The target is phosphoribosylformylglycinamidine synthase subunit PurS, from Nitrososphaerota.

Target sequence: MGRYLVVVTIENKEQVGDPEGETIKKDLIFRSGYSNVESVRSAKCYNIIINTETENEAEKEVTRLCDELRIYNPIVSNCSIGPITKLSK

Starting minibinder: NNSDEDDAFLNRILDGVRSGLKEIRGEDAEVTPRVVYADDDFIIVFASVVKDGKEEPRMFRIKLAQ

Computed backbone of the complex, before any changes:
């Protein structure tokens, strides 16, 4: 049995505008000089801690939760699972 | 060492997020950003934005160029 942190990110699809992300990107590049920032997307982020035997099981269970609980609107948003980190506790 | 450079980089990311959110919400907004995930490819930042006694959570996924 392992303890896993599963990051779930919900963000607008690429063709949908994201003015907040554009403003953040501009400030990161202009104020801090970080040209290595390729894109910034505003998102909803869920940090889910789950106990499963393997990382693959953690991914499958969180995928089920996201789809069955309908925590996002798939018409305008993408839901991505990952990264998954095994917690040392 | 790499730990000090990583901390400086992440702090500059957080400063940029704070600055951007203050631009959007106003300079009187209290913005408390923190990194919730980071690797070589991307960073996820959570920010608590407090304005007029009202807290609003914001989250950003920042993709890094390879």
């Amino acid at each position: 049995m392992g303890r896993y942190l599963v990051v779930v990110t919900i963000e607008n699809k690429e063709q949908v505008g994201d003015p907040e992300g554009e403003t953040i990107k501009k400030d990161l590049i202009f104020r801090s000089g970080y040209s290595n920032v390729e894109s910034v997307r505003s998102a909803k982020c869920y940090n889910i801690i789950i106990n499963t035997e393997t990382e693959n099981e953690a991914e499958k269970e969180v995928t089920r939760l996201c789809d069955e609980l309908r925590i996002y609107n798939p018409i305008v948003s993408n839901c991505s699972i990952g990264p998954i980190t095994k917690l040392s506790k | 060492n790499n730990s000090d450079e990583d901390d400086a980089f992440l702090n500059r990311i957080l400063d940029g997020v704070r600055s951007g959110l203050k631009e959007i919400r106003g300079e009187d907004a209290e913005v408390t950003p923190r990194v919730v995930y980071a690797d070589d490819d991307f960073i996820i930042v959570f920010a608590s934005v407090v304005k007029d006694g009202k807290e609003e959570p914001r989250m950003f996924r920042i993709k890094l160029a390879q």

Every structure and binding outcome here came from computation rather than experiment.

The first variant, Met59Gln, was predicted to strengthen binding and was kept. On the binder's third strand, both residues made a backbone hydrogen bond with target Ala43 and rested against Cys45. The gain may have come from nearby, where binder Pro57 now paired its backbone with that cysteine.

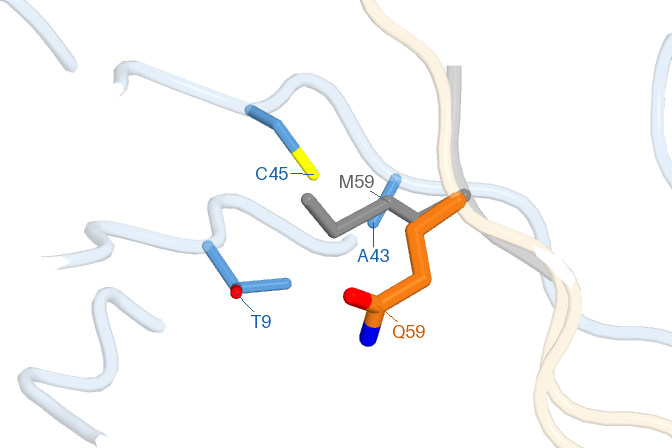
Met59Gln near target Thr9, Ala43 and Cys45, with the old binder overlaid on the new pose, the old side chain gray, the new one orange and target residues blue. Dashes in these pictures mark polar contacts in a single prediction; some don't hold up in repeat predictions, and the text doesn't count them.

Glu23Leu/Arg58His/Ile62Pro/Lys63Ile was far less likely to bind, by the model, which found no reliable placement for it. Binder Ile62 had nestled against target Leu28, Val37 and Val40. Proline lacks a backbone NH and tends to disrupt strands, making it a plausible but unproven culprit.

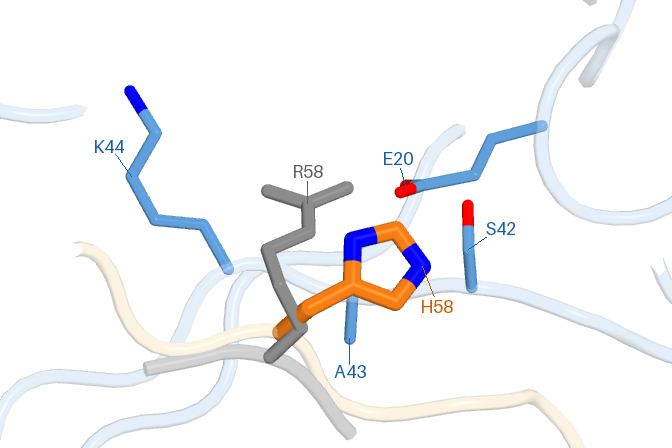
Arg58His overlaid on the earlier design's pose, beside target Glu20, Ala43 and Lys44.

Pro57Leu was predicted to bind better and joined the best design so far. Leucine preserved the third strand's backbone pairing with target Cys45 and also reached Asn47. That extra packing, along with a backbone better suited to a strand, probably helped.

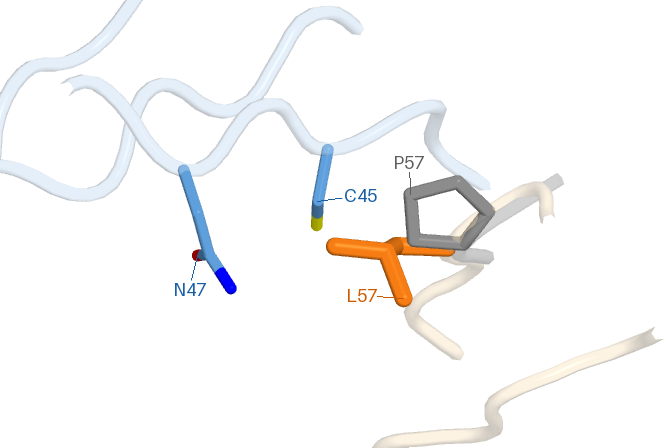
Pro57Leu beside target Cys45 and Asn47.

Gly20Thr, in the binder's first helix, left predicted binding about the same. Glycine had only grazed the target, whereas threonine touched its Thr23 and Ile24 and hydrogen-bonded to Asp27. However, binder Ile62 lost target Leu28 and binder Ser19 lost its bond to Arg31, perhaps cancelling the gains.

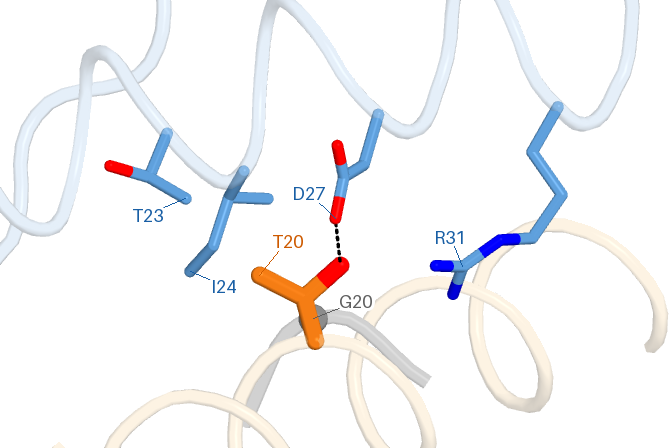
Gly20Thr among target Thr23, Ile24, Asp27 and Arg31.

By the score, Leu64Met was neither superior nor inferior. Late in the third strand, methionine settled against target Asn36 and Val37, which leucine had merely brushed. A closer fit there apparently counted for little.

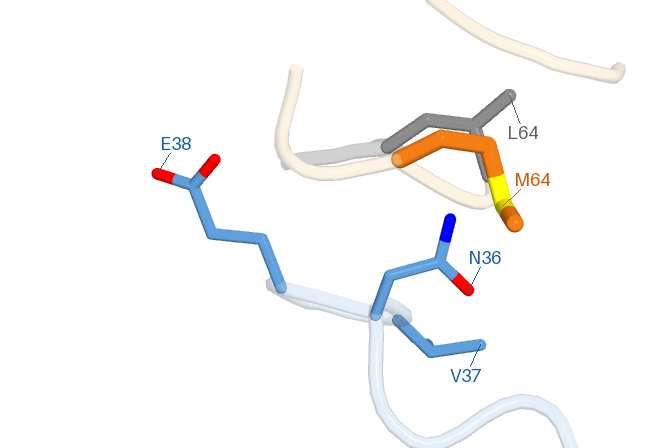
Leu64Met next to target Asn36, Val37 and Glu38.

Phe46Met/Arg58Ser/Gln59Lys/Phe60Tyr made little difference to predicted binding. Among these strand swaps, Tyr60 added a hydrogen bond to target Glu20, while Ser58 gave up a salt bridge to it. Likewise, Lys59 leaned on target Cys45 as Met46 drew away, so gains and losses may have balanced.

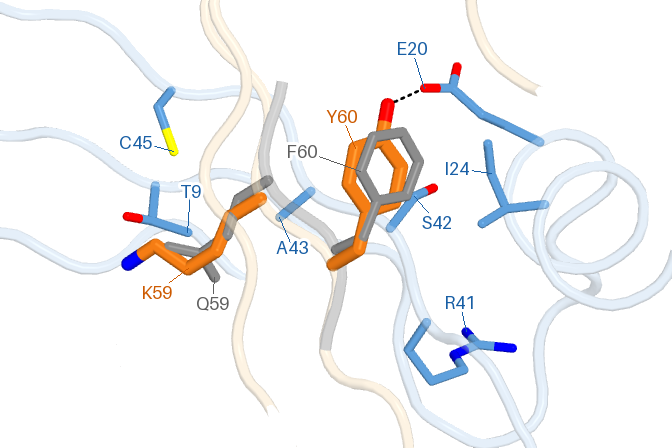
Phe60Tyr and Gln59Lys with target residues including Glu20, Ile24, Ala43 and Cys45.

With Lys63Tyr, predicted binding held steady. The strand's backbone bonds to target Glu38 and Ser39 survived, though salt bridges to target Glu38 and, from binder Arg61, to Glu11 disappeared. This suggested that the backbone mattered more here than the charge.

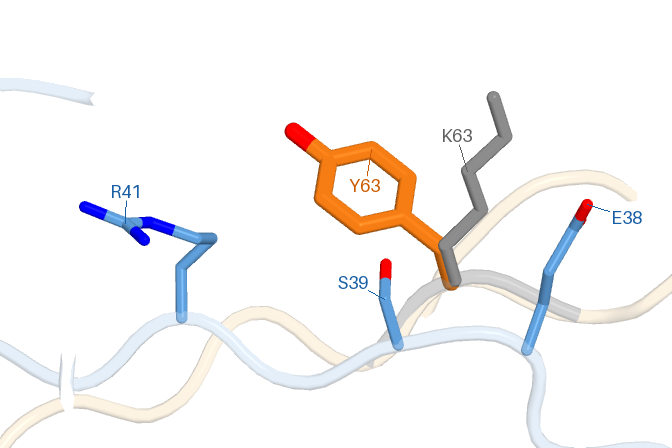
Lys63Tyr alongside target Glu38, Ser39 and Arg41.

Val17Asn/Glu23Pro/Arg25Lys/Leu64Val was predicted to impair binding severely. No trustworthy pose emerged, so the new contacts were unknown. All but Leu64Val fell in the first helix, where Arg25 had formed a salt bridge with target Glu20. Proline could have kinked that helix, and polar asparagine could have unsettled its packing, but neither was tested alone.

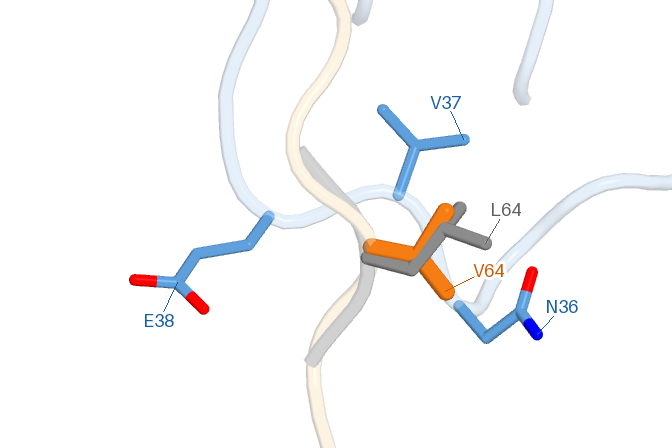
Leu64Val near target Asn36, Val37 and Glu38.

Leu57Ile scored about level with the best design so far. Isoleucine lost the contact with target Asn47 but kept the strand pairing with Cys45. The earlier gain at this position may therefore have owed more to removing proline than to reaching Asn47. Leucine stayed.

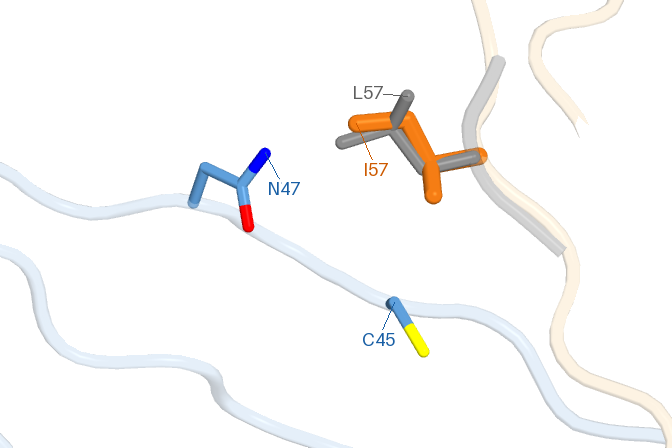
Leu57Ile beside target Cys45 and Asn47.

Arg12Lys/Arg58Gln/Ile62Trp/Ala65Thr was predicted to weaken binding. In the helix, Lys12 lacked arginine's hydrogen bond to target Tyr34, and on the strand, Gln58 reduced the salt bridge with target Glu20 to a hydrogen bond. Trp62 reached target Ile24 as well as Leu28, Val37 and Val40, but may have been too bulky for that hydrophobic patch. No swap could be blamed individually.

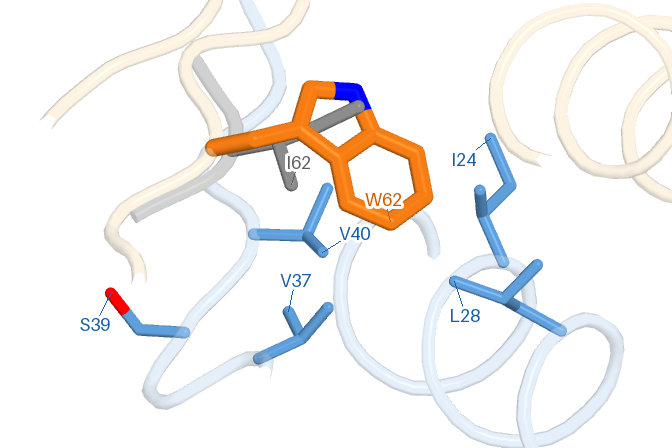
Ile62Trp among target Ile24, Leu28, Val37 and Val40.

Arg58Met was about as likely to bind as the best design so far, by the model. Arginine had formed a salt bridge with target Glu20, bonded to the backbone of Ala43 and lain against Lys44, while methionine hardly met the target. Those attractive-looking strand contacts seemed dispensable.

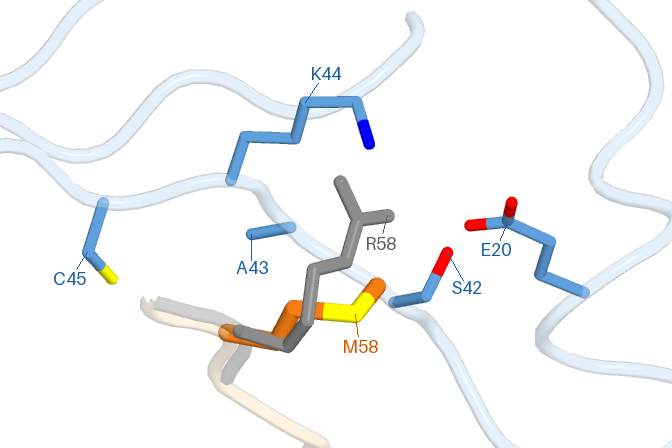
Arg58Met near target Glu20, Ser42, Ala43, Lys44 and Cys45.

Asp6Tyr/Leu57Pro/Gln59Met/Ala65Lys was far inferior by the score. Helix position 6 had no lasting target contact either way, and Lys65, in the terminal loop, added contacts with target Ser35, Val37 and Glu38. But the variant undid both accepted swaps, and Pro57 lost the backbone pairing with target Cys45. Fraying at that end of the strand was the likeliest explanation.

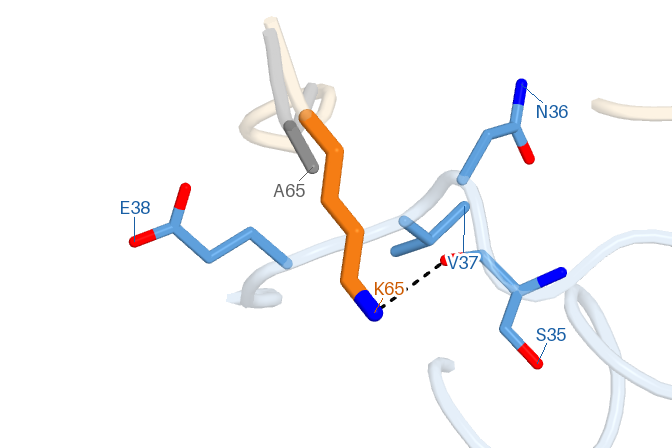
Ala65Lys beside target Ser35, Asn36, Val37 and Glu38.

Phe9Leu had no clear effect on predicted binding. Either side chain reached from the helix to target Tyr34, and with leucine there, binder Ile13 and Leu64 also closed in on it. An aromatic ring did not appear necessary at this position.

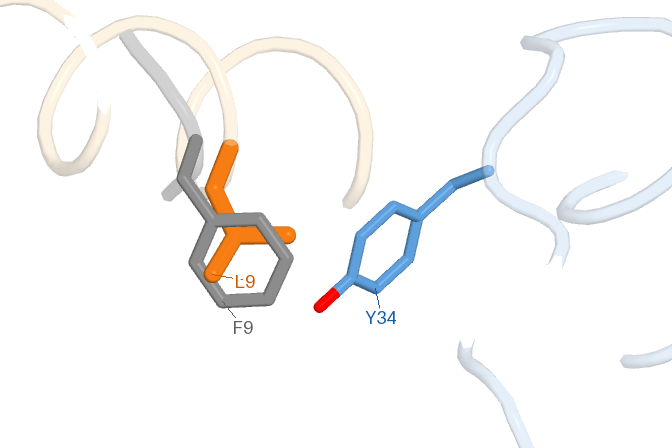
Phe9Leu next to target Tyr34.

Arg25Tyr was predicted to bind about equally well. The swap removed the helix's salt bridge to target Glu20, and tyrosine found no stable partner on the target. As at binder position 58, this charge pair seemed expendable on its own, though arginine was retained.

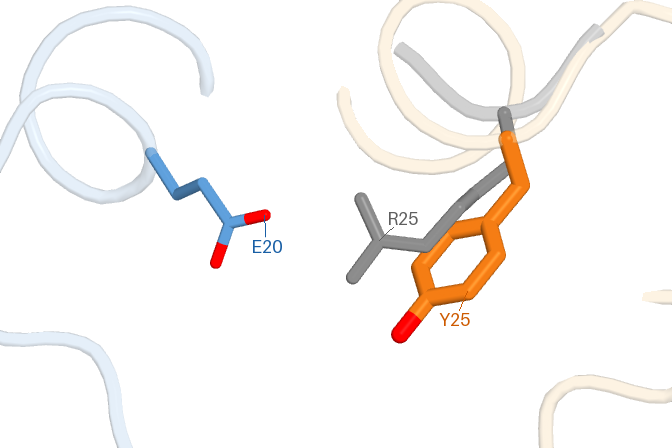
Arg25Tyr with target Glu20.

Asn1Ser/Glu23Lys/Phe60Tyr/Ala65Lys was predicted to improve binding, and all four swaps were carried forward. In the helix, Glu23 had sat near the similarly negative target Asp27; lysine made a salt bridge instead, despite lying near target Arg31. Tyr60 kept phenylalanine's packing and hydrogen-bonded to target Glu20. Lys65 bonded to the backbone of target Ser35 and lay along Val37 and Glu38, while Ser1 stayed clear of the interface. The charge reversal was an appealing explanation, since Tyr60 and Lys65 had appeared before without a net gain, but other swaps could have masked their value then.

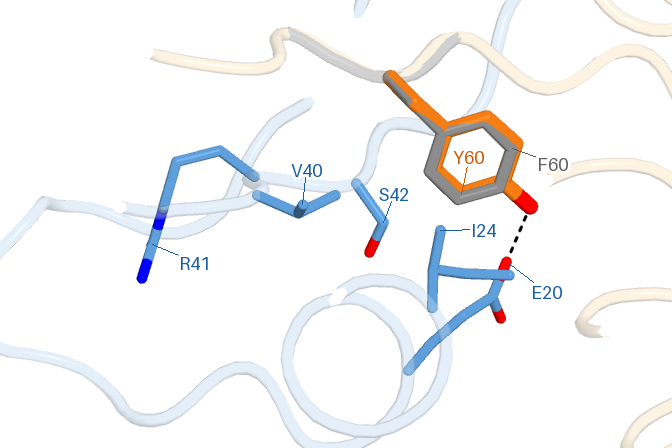
Phe60Tyr among target Glu20, Ile24, Val40, Arg41 and Ser42.

Phe9Tyr/Ser19Ala/Glu56Gln/Tyr60Leu was predicted to bind worse than the new best design so far. Ala19 could not make serine's hydrogen bonds from the helix to target Asp27 and Arg31. Leu60 still touched target Ile24, Val40 and Ser42 but lost Glu20 entirely. Either loss could have mattered, whereas Tyr9 still met target Tyr34 and binder position 56 had scarcely been involved.

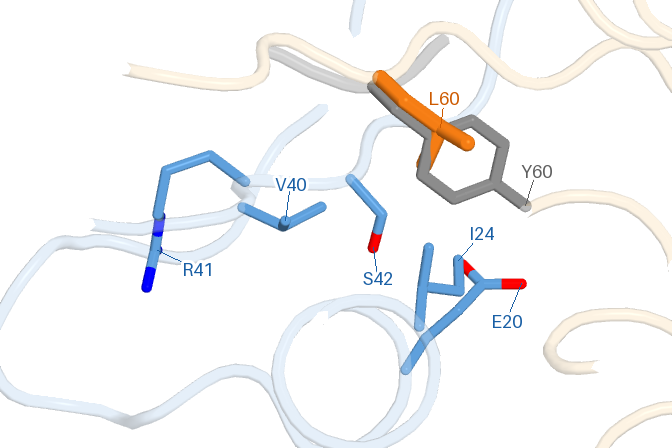
Tyr60Leu among target Glu20, Ile24, Val40, Arg41 and Ser42.

For Ile13Tyr/Glu56Ser/Arg58Glu/Gln59Asn, the model predicted much weaker binding. Glu58 formed a salt bridge with target Lys44 but brought a negative charge close to Glu20, and binder Leu57 lost its packing against target Cys45. New helix contacts from Tyr13 to target Leu28, Tyr34 and Asn36 did not rescue the variant. Since neutral methionine had been tolerated at position 58, repulsion was a reasonable suspect, though the other swaps may have contributed.

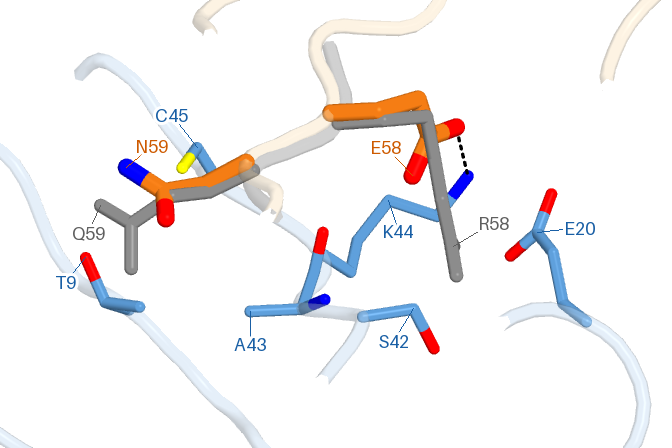
Arg58Glu and Gln59Asn with target residues including Glu20, Ala43, Lys44 and Cys45.

Ser19Asp/Phe46Tyr/Leu57Thr/Leu64Phe left predicted binding essentially unchanged and was not kept. In the helix, Asp19 gained a salt bridge with target Arg31 at the price of sitting near Asp27. On the strands, Tyr46 loosened its contact with target Cys45, while Phe64 rested on target Asn36 and Val37. Thr57 lost target Asn47 but held the backbone bond to Cys45, again suggesting that the pairing was what counted.

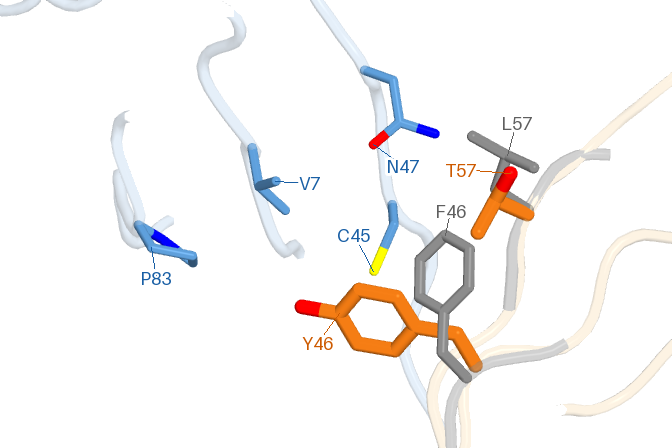
Leu57Thr and Phe46Tyr near target Val7, Cys45, Asn47 and Pro83.

The best design overall carried Asn1Ser/Glu23Lys/Pro57Leu/Met59Gln/Phe60Tyr/Ala65Lys. It was predicted to bind far better than the starting design, with a confidently modelled interface.

Final sequence: SNSDEDDAFLNRILDGVRSGLKKIRGEDAEVTPRVVYADDDFIIVFASVVKDGKEELRQYRIKLKQ

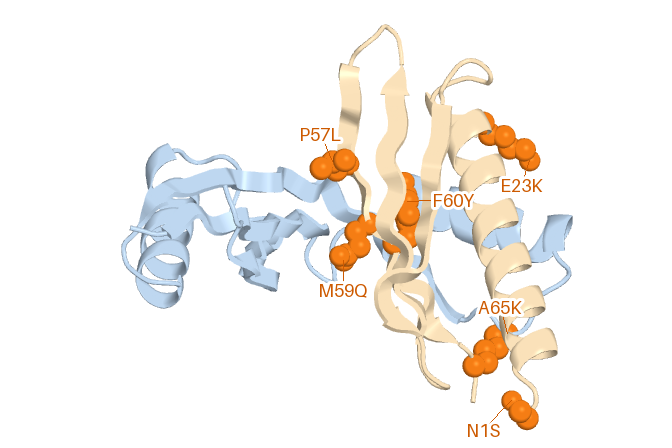
The final complex, with the target pale blue, the binder pale orange and side chains that differ from the start as orange spheres.

Against this target, the predictions favored a binder whose third strand and adjoining loop paired with the target's backbone from Asn36 to Cys45, through binder positions 57, 59, 61, 63 and 65. Glutamine beat methionine at 59, and leucine beat proline at 57, where isoleucine and threonine also seemed acceptable. The best design placed an aromatic side chain at 60 against target Glu20, Ile24 and Val40, and a medium-sized hydrophobic one at 62 against target Leu28, Val37 and Val40.

On the binder's helix, the favored arrangement had a hydrophobic residue at 9 beside target Tyr34, a polar one at 19 near target Asp27 and Arg31, and a positive one at 23 facing that aspartate. Binder Lys23, Tyr60 and Lys65 earned their places only as part of a group.

The predictions argued against proline in the pairing strand or the helix and, more tentatively, against a negative charge at binder position 58, tryptophan at 62, or losing the hydrogen bonds at 19 and 60 together. Most of those warnings came from combined swaps. Simply adding contacts, or removing an individual salt bridge, often changed predicted binding very little.